Biochemist: How does a binder grip a surface that is greasy in one spot and charged in the next? That is the problem posed by this bacterial RNA-binding S4 domain-containing protein, where nonpolar side chains sit close to both acidic and basic ones. The binder is a nanobody, and its residues are numbered straight along the chain. The structures here are computed, and so are the changes in binding, which come from a model's scoring of predicted interfaces; nothing has been measured.

Target sequence: MQFKLDGEEFITLQSLLKVAGLSDTGGGAKVAITGGEVKVDGEVELRRGKKIRAGQKVSFAGEEIEVLA
Starting nanobody: QVQLQESGGGLVQAGGSLRLSCTASGRTDSIDIMGWFRQAPGKEREFVATVFTFDGDTDYADSVKGRFTISRDNAKNTVYLQMNSLKPEDTAVYYCAAGEYYGGRRPSRFQYWGQGTQVTVSS

Folding the sequences together gives this model.
């Protein structure tokens, strides 16, 4: 799936999971990230506030989000 | 449902300082970001500063960087804007804003707003 930044510089990792609907609740995004279930560009990311920019890919639970400008 | 209440506005001389407060109530556990915008007469509402609730990271408009400091008291669901070295061009209604997620600096990206508090900086 794809997410467009639409002129913004970044989206935080937690916000990306919330808007993409990849967590059951807002608390689900927090648990997934801090529990090591989320990768950014193939590497585990534990920071809820990790800034995700155009060209990056986020994976969780068998899904992948490509972030575009 | 989140309600925001600003306080601390007023009249101050140029070069002076003022501290704004904003307390959030309601379903505050869903809030990822809080911050301040301002609107001067005849101008659009503009970004001032934000703080992320989960890590405390901050962001500032260039026009206030080095003079304004945003902070958060997590226990009270309150954010503060410490405004130092105030200038007449800082005169505006200051609005507290909150978002369930970060979507950028634009006002349209924030879901909750306070009623505003007037800050007047006299020359």
């Amino acid at each position: 799936m794809q997410f467009k930044l639409d002129g913004e510089e970044f989206i935080t990792l937690q916000s990306l999971l919330k808007v993409a609907g990849l967590s059951d609740t807002g608390g689900g995004a927090k648990v997934a990230i801090t529990g090591g279930e989320v990768k950014v560009d193939g590497e585990v990311e534990l920071r809820r506030g990790k800034k995700i920019r155009a060209g990056q890919k986020v994976s969780f639970a068998g899904e992948e989000i490509e972030v575009l400008a | 449902q989140v309600q925001l209440q600003e306080s601390g506005g007023g009249l101050v001389q140029a070069g002076g300082s003022l501290r704004l407060s904003c307390t959030a109530s309601g379903r505050t556990d869903s809030i990822d970001i809080m911050g301040w915008f301002r609107q001067a007469p005849g101008k659009e509402r503009e970004f001032v500063a934000t703080v992320f609730t989960f890590d405390g990271d901050t962001d500032y408009a260039d026009s206030v960087k080095g003079r304004f400091t945003i902070s958060r008291d997590n226990a009270k669901n309150t954010v503060y804007l410490q405004m130092n070295s105030l200038k007449p061009e800082d005169t505006a209604v200051y609005y507290c804003a909150a978002g369930e997620y970060y979507g950028g600096r634009r006002p349209s990206r924030f879901q909750y707003w306070g009623q505003g508090t007037q800050v007047t900086v006299s020359s």

On the target, Phe3, Leu5, Ile11 and Val19 are the greasy part, Asp6 and Glu8 are acidic, and Lys18, Arg48 and Lys51 are basic. The first design carries three substitutions in CDR3: E100L, Y101D and G103W. How does it fare against the start?

Structural biologist: It is predicted to strengthen binding by a large margin, so all three are carried forward. Gly103 hardly met the target, whereas Trp103 lies against Phe3, Leu5, Glu8, Ile11 and Val19, and its side chain hydrogen-bonds to the backbone of Leu5. Tyr101 packed on Ser15 and Val19; Asp101 keeps Ser15 and adds a salt bridge with Lys18. Residue 100 holds Lys18 through its own backbone both before and after. A large aromatic ring probably suits the greasy patch, but the three changes can't be credited separately.

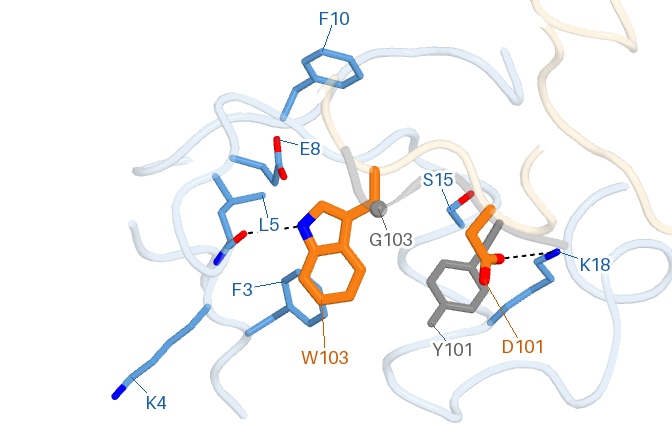
Close-up of G103W and Y101D, with the old side chains gray, the new ones orange and target residues including Phe3, Leu5, Glu8 and Lys18 blue. In every panel, a dashed line is a polar contact in that particular model; the text goes by what most predictions agree on, which may be fewer bonds.

Biochemist: The next design combines F52L in CDR2 with D101N and W103G in CDR3. What happens?

Structural biologist: It is predicted to weaken binding severely, and the best design so far stays as it was. Phe52 had rested on Arg48 and Gly49, Asp101 had paired with Lys18, and Trp103 had covered the greasy patch. The model gives no trustworthy placement for the variant, so its new contacts can't be read. Losing both the Asp101 charge and the Trp103 ring is a likely reason, though the blame can't be divided.

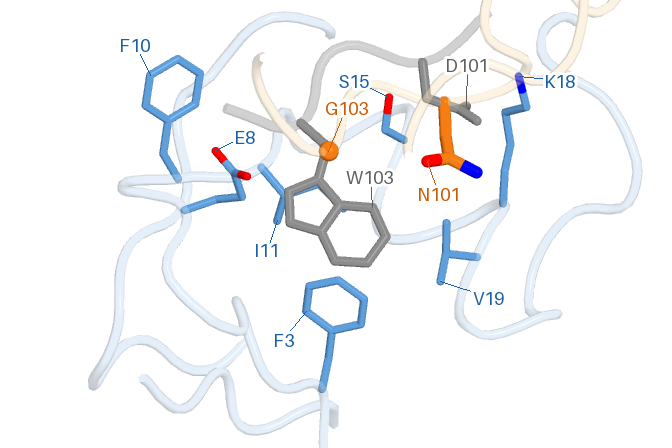
Close-up of W103G and D101N, with target residues including Phe3, Ile11, Ser15 and Lys18.

Biochemist: Then F54Q, a single substitution in CDR2?

Structural biologist: It is predicted to leave binding about where it was, and it isn't adopted. Phe54 packs on the target's Arg48; Gln54 still does, and also hydrogen-bonds to it. Perhaps the new polar contact makes up for the lost ring.

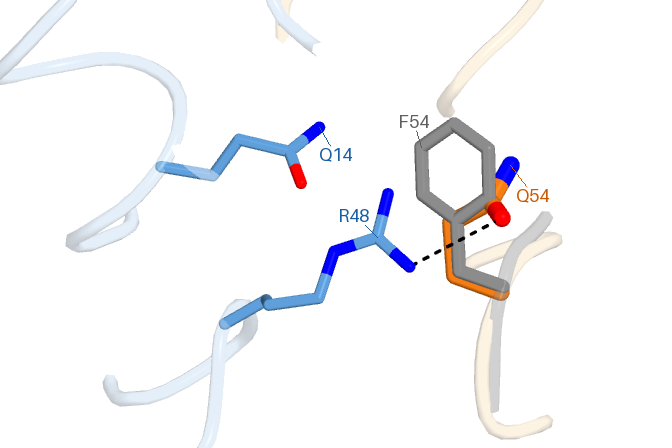
Close-up of F54Q beside Gln14 and Arg48 of the target.

Biochemist: Another design brings together D29S in CDR1 with W103G and R109Y in CDR3. And this one?

Structural biologist: The complex is predicted to be strongly destabilized, so none of the three is kept. Asp29 had no steady contact to lose. Trp103 had its greasy patch, while Arg109 made salt bridges with Asp6 and Glu8 and a side-chain hydrogen bond to the backbone of Asp6. The variant's own pose is too uncertain to interpret. Tyrosine can't replace arginine's positive charge beside two acids, but W103G may matter as much.

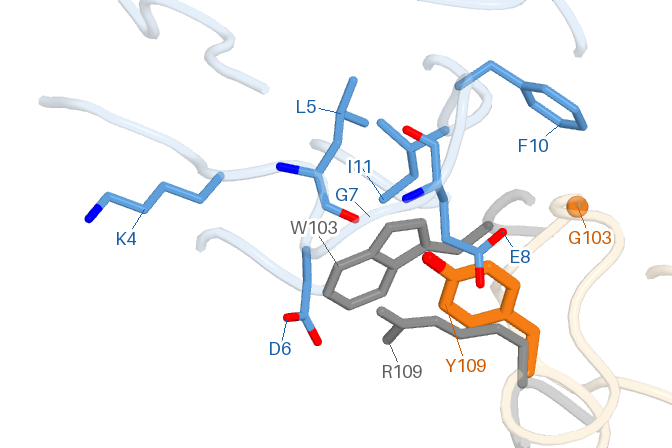
Close-up of W103G and R109Y, laid onto the earlier design's pose, near Leu5, Asp6, Glu8 and Ile11.

Biochemist: What about R106Y, alone, in CDR3?

Structural biologist: Binding is predicted to weaken greatly, and Arg106 stays. Its side chain forms a salt bridge with Glu8, hydrogen-bonds to the backbone of Asp6 and packs on Gly7 and Glu8. No reliable pose shows what Tyr106 does instead. As this is a single change, the loss belongs to position 106, and the missing positive charge is the probable cause.

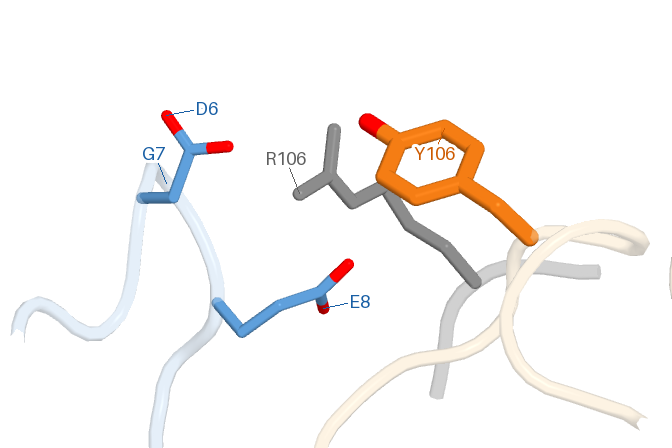
Close-up of R106Y near Asp6, Gly7 and Glu8.

Biochemist: And D32E, in CDR1?

Structural biologist: Almost no change in binding is predicted, so Asp32 remains. Asp32 hydrogen-bonds to Gln14 and forms a salt bridge with Lys18. Glu32 keeps both and adds a hydrogen bond to Ser15. The two side chains share a negative charge, which may be why they are nearly interchangeable here.

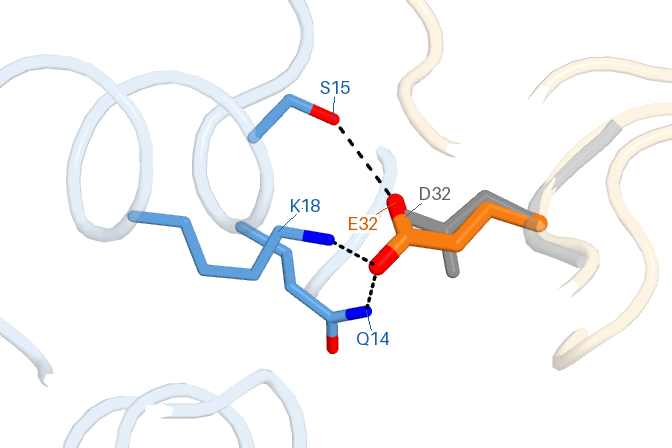
Close-up of D32E with Gln14, Ser15 and Lys18.

Biochemist: The next design pairs F54T in CDR2 with Y102G in CDR3. How does it do?

Structural biologist: It is predicted to destabilize the complex by a wide margin, and neither substitution is carried on. Tyr102 packs on Phe10, Thr12 and Lys51, and its backbone hydrogen-bonds to Thr12 and Ser15. Phe54 packs on Arg48. The variant has no dependable pose. Glycine has no side chain to cover Phe10, a plausible reason, but F54T could contribute too.

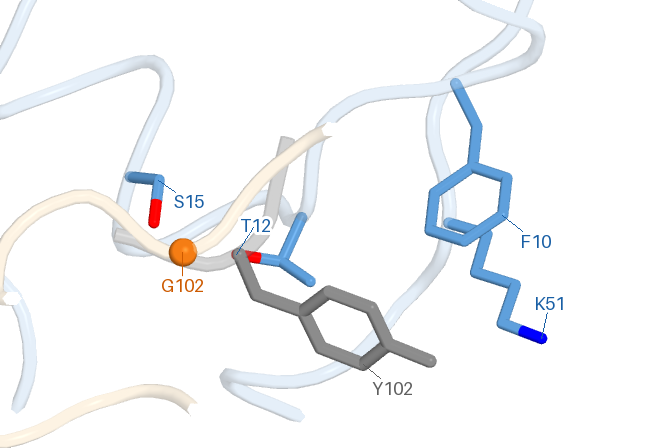
Close-up of Y102G near Phe10, Thr12, Ser15 and Lys51.

Biochemist: Now F52L by itself, in CDR2?

Structural biologist: This one is predicted to strengthen binding greatly, and Leu52 joins the best design so far. Oddly, it touches less: Phe52 packed on Arg48 and Gly49, while Leu52 only grazes Gly49. Elsewhere, Phe54 now reaches Gly49 and Arg105 packs on Phe10, while Tyr102 loses Lys51. The smaller leucine may leave room for Phe54, but these contacts don't really explain so large a gain.

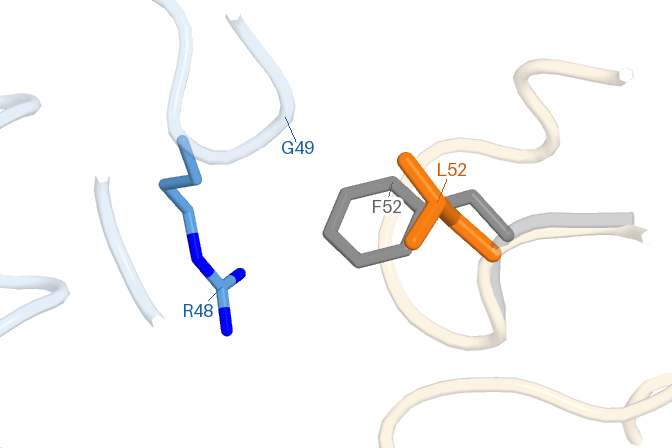
Close-up of F52L beside Arg48 and Gly49.

Biochemist: Three neighbors in CDR3 change together next: W103R, G104S and R105K. What is the result?

Structural biologist: A severe loss of binding is predicted, and all three are dropped. Trp103 fills the greasy patch, Gly104 shares a backbone-to-backbone hydrogen bond with Phe10, and Arg105 packs on Phe10 while its backbone bonds to Glu8. The variant can't be placed with confidence. A charged arginine is probably a poor match for Phe3, Leu5, Ile11 and Val19, though the other two changes aren't cleared.

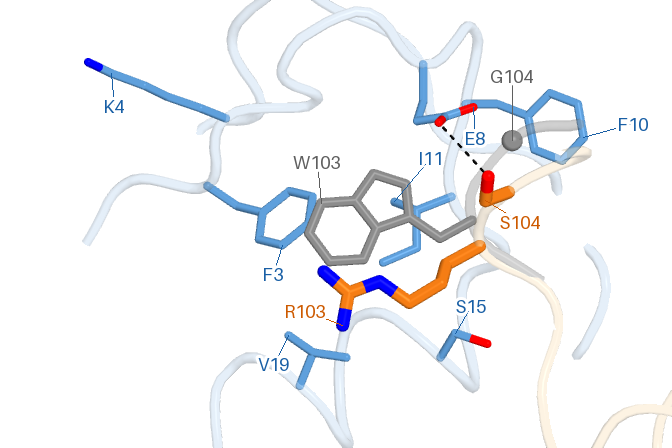
Close-up of W103R and G104S among target residues including Phe3, Phe10, Ile11 and Val19.

Biochemist: Position 106 again, this time R106K?

Structural biologist: Binding is predicted to hold roughly steady, and Arg106 is retained. Lys106 still packs on Glu8, but the salt bridge is no longer seen, and its side chain hydrogen-bonds to the backbone of Gly7 rather than Asp6. Both residues are positively charged, which probably suits this acidic stretch; tyrosine, without that charge, fared far worse.

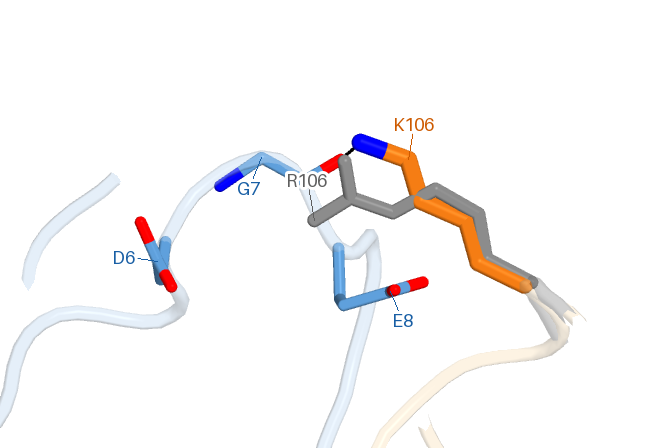
Close-up of R106K near Asp6, Gly7 and Glu8.

Biochemist: And L100Y together with Y102H, both in CDR3?

Structural biologist: It is predicted to weaken binding drastically, so both are left out. Yet the contacts hardly move. Tyr100 keeps the backbone hydrogen bond to Lys18, and His102 still packs on Phe10 and Thr12 and keeps its backbone bonds to Thr12 and Ser15. The listed contacts don't explain the drop, nor do they show which substitution causes it.

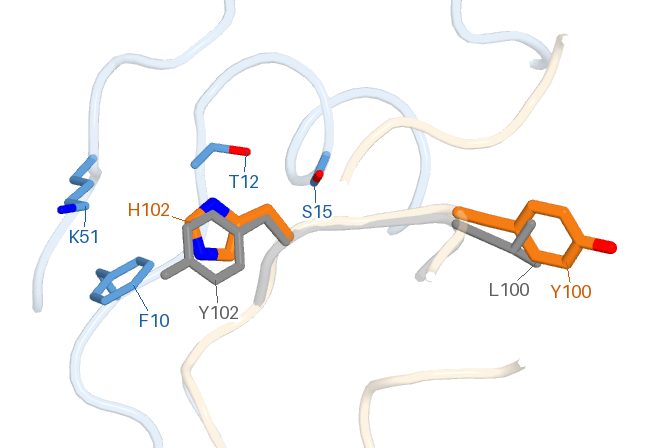
Close-up of Y102H and L100Y, with Phe10, Thr12, Ser15 and Lys51 of the target.

Biochemist: Next come I31T in CDR1 and F54Y in CDR2. Where does that pair lead?

Structural biologist: The complex is predicted to be plainly more stable, and both are carried forward. Residue 31 has no steady target contact as either isoleucine or threonine. Phe54 packed on Arg48 and Gly49; Tyr54 keeps both, adds Gln14, and hydrogen-bonds through its side chain to the backbone of Arg48 and Gly49. Tyrosine keeps the ring and adds a polar hydroxyl, so F54Y is the likelier source, though the pair was not separated.

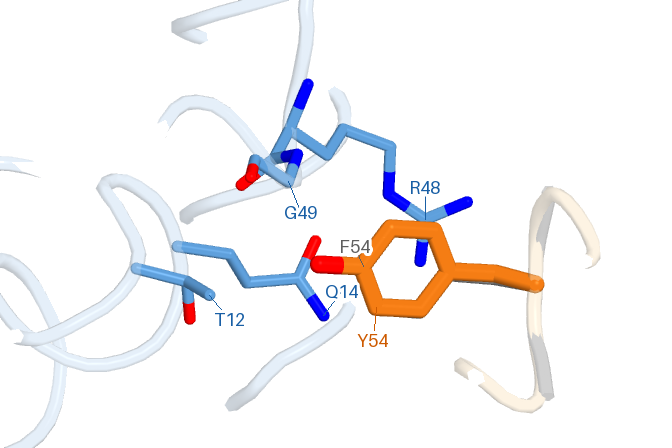
Close-up of F54Y with Thr12, Gln14, Arg48 and Gly49.

Biochemist: What of D32S, Y54E and W103I, spread over all three loops?

Structural biologist: Binding is predicted to fall steeply, and the best design so far is unchanged. Ser32 loses the salt bridge with Lys18 and merely brushes Ser15. Glu54 swaps tyrosine's contacts for salt bridges with Lys30 and Arg48. Ile103 keeps Glu8 and Ile11 but gives up Phe3, Leu5 and Val19. Arg109 also loses its hold on Asp6. Isoleucine is greasy but smaller than tryptophan, which may leave the patch partly uncovered; the share of each change is unknown.

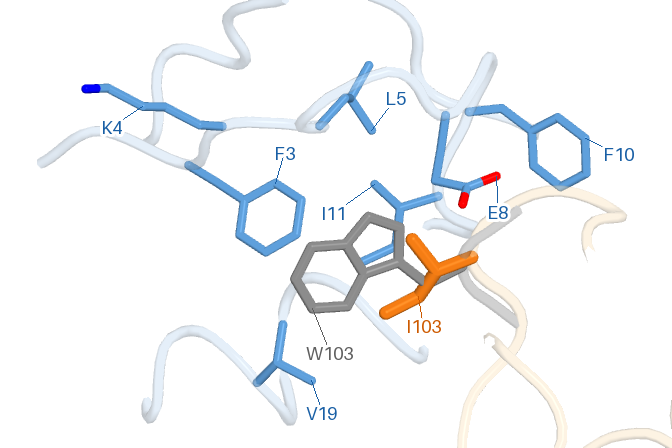
Close-up of W103I near target residues including Phe3, Leu5, Ile11 and Val19.

Biochemist: Another design has D32H, Y54W and Y102L, again one in each loop. And its outcome?

Structural biologist: It is predicted to destabilize the complex badly, so Asp32, Tyr54 and Tyr102 all stay. Their contacts with Lys18, with Arg48 and Gly49, and with Phe10 and Thr12 have no readable replacement, because the variant lacks a confident pose. Histidine can't supply aspartate's negative charge beside Lys18, one possible reason among three changes.

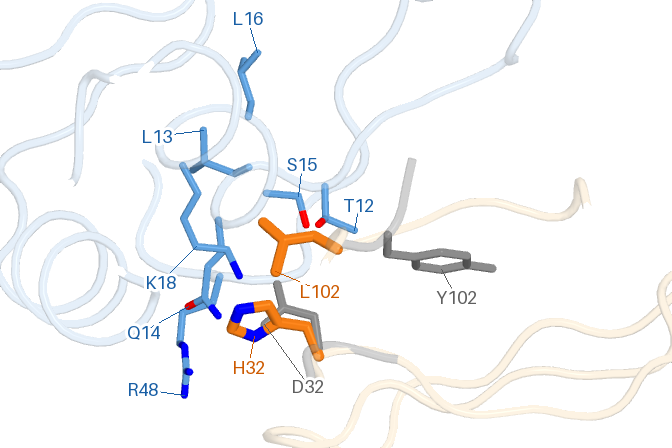
Close-up of Y102L and D32H, laid onto the earlier design's pose, near Thr12, Gln14, Ser15 and Lys18.

Biochemist: How about L100V with R109T in CDR3?

Structural biologist: Binding is predicted to be much weaker, and neither is kept. Val100 preserves the backbone hydrogen bond to Lys18. Thr109 still packs on Glu8 but loses the salt bridges with Asp6 and Glu8 and the hydrogen bond to the backbone of Asp6. Trp103 also slips off Val19. The lost positive charge at 109 is the more visible suspect, not a proven one.

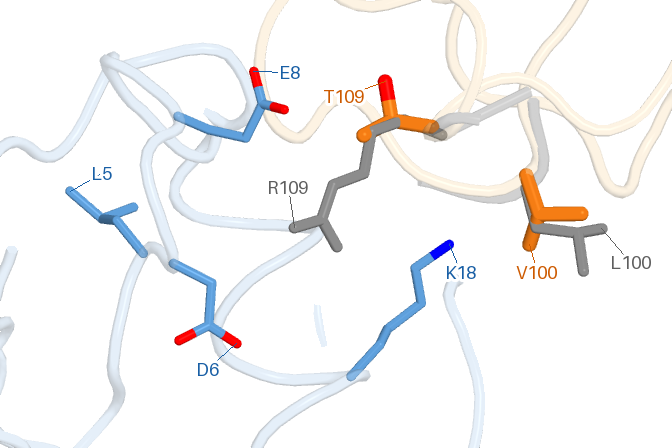
Close-up of R109T and L100V with Leu5, Asp6, Glu8 and Lys18.

Biochemist: Then Y54W in CDR2 with R106N in CDR3?

Structural biologist: It is predicted to weaken binding, though less drastically, and both are set aside. Trp54 still packs on Gln14 and Arg48 but loses Gly49 and the hydrogen bonds to the backbone. Asn106 has little contact with Glu8, where Arg106 formed a salt bridge. Asparagine's lack of charge is a reasonable explanation, but Y54W may share the cost.

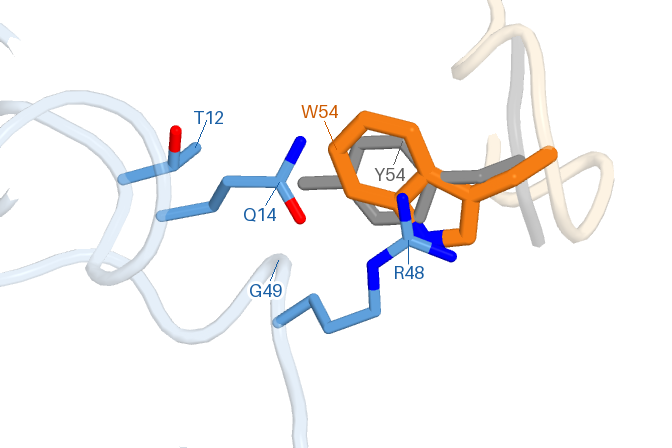
Close-up of Y54W beside Thr12, Gln14, Arg48 and Gly49.

Biochemist: And D101Q, alone in CDR3?

Structural biologist: This is predicted to weaken binding clearly, so Asp101 is kept. Gln101 still packs on Ser15 and Val19, but the salt bridge with Lys18 is gone, and Trp103 loses Val19. Neutral glutamine can't form that charge pair, the likely reason.

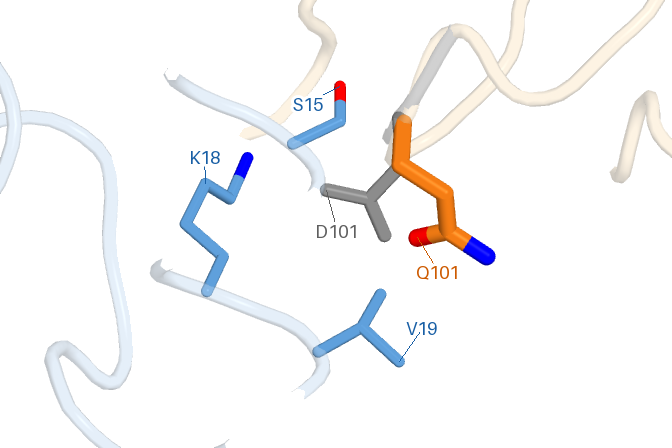
Close-up of D101Q with Ser15, Lys18 and Val19.

Biochemist: Which design stands as the overall best, and what does it carry?

Structural biologist: It is the one with I31T, F52L, F54Y, E100L, Y101D and G103W, and its binding is predicted to be far stronger than the start's.

Final nanobody: QVQLQESGGGLVQAGGSLRLSCTASGRTDSTDIMGWFRQAPGKEREFVATVLTYDGDTDYADSVKGRFTISRDNAKNTVYLQMNSLKPEDTAVYYCAAGLDYWGRRPSRFQYWGQGTQVTVSS

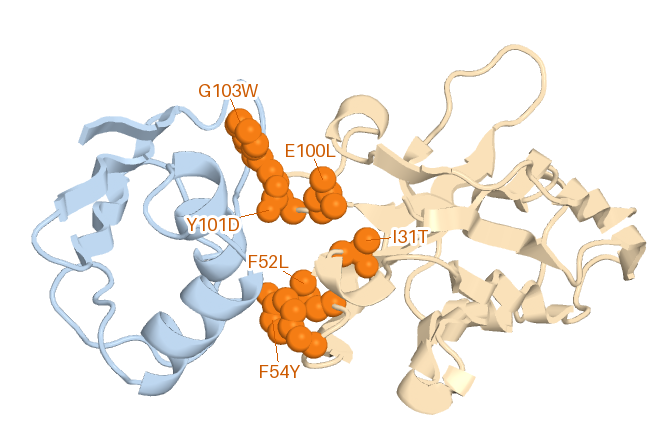
The whole final complex, target pale blue and binder pale orange, with the side chains that differ from the start shown as orange spheres.

Biochemist: So what does this target want from a binder?

Structural biologist: The predictions favor matching each patch in kind. Position 103 wants a large aromatic, tryptophan, over Phe3, Leu5, Ile11 and Val19; glycine, arginine and isoleucine all appear in much weaker designs, though never alone. Facing Lys18, position 101 favors aspartate, and position 32 accepts either acid. Facing Asp6 and Glu8, position 106 needs a positive charge, arginine or lysine, and arginine looks best at 109, where the evidence comes only from combined changes.

At 54, tyrosine is favored for its ring and its hydrogen bonds near Arg48 and Gly49, while 52 prefers leucine to phenylalanine for reasons the contacts leave unclear. Tyr102 is best left alone, since every design that replaces it does much worse, always with a second change present. Position 100 grips Lys18 through its backbone, so its ideal side chain remains open. What to avoid is removing charge opposite Lys18 or the acidic stretch, and shrinking or charging the residue on the greasy patch. Whether any of these designs really binds is still unknown.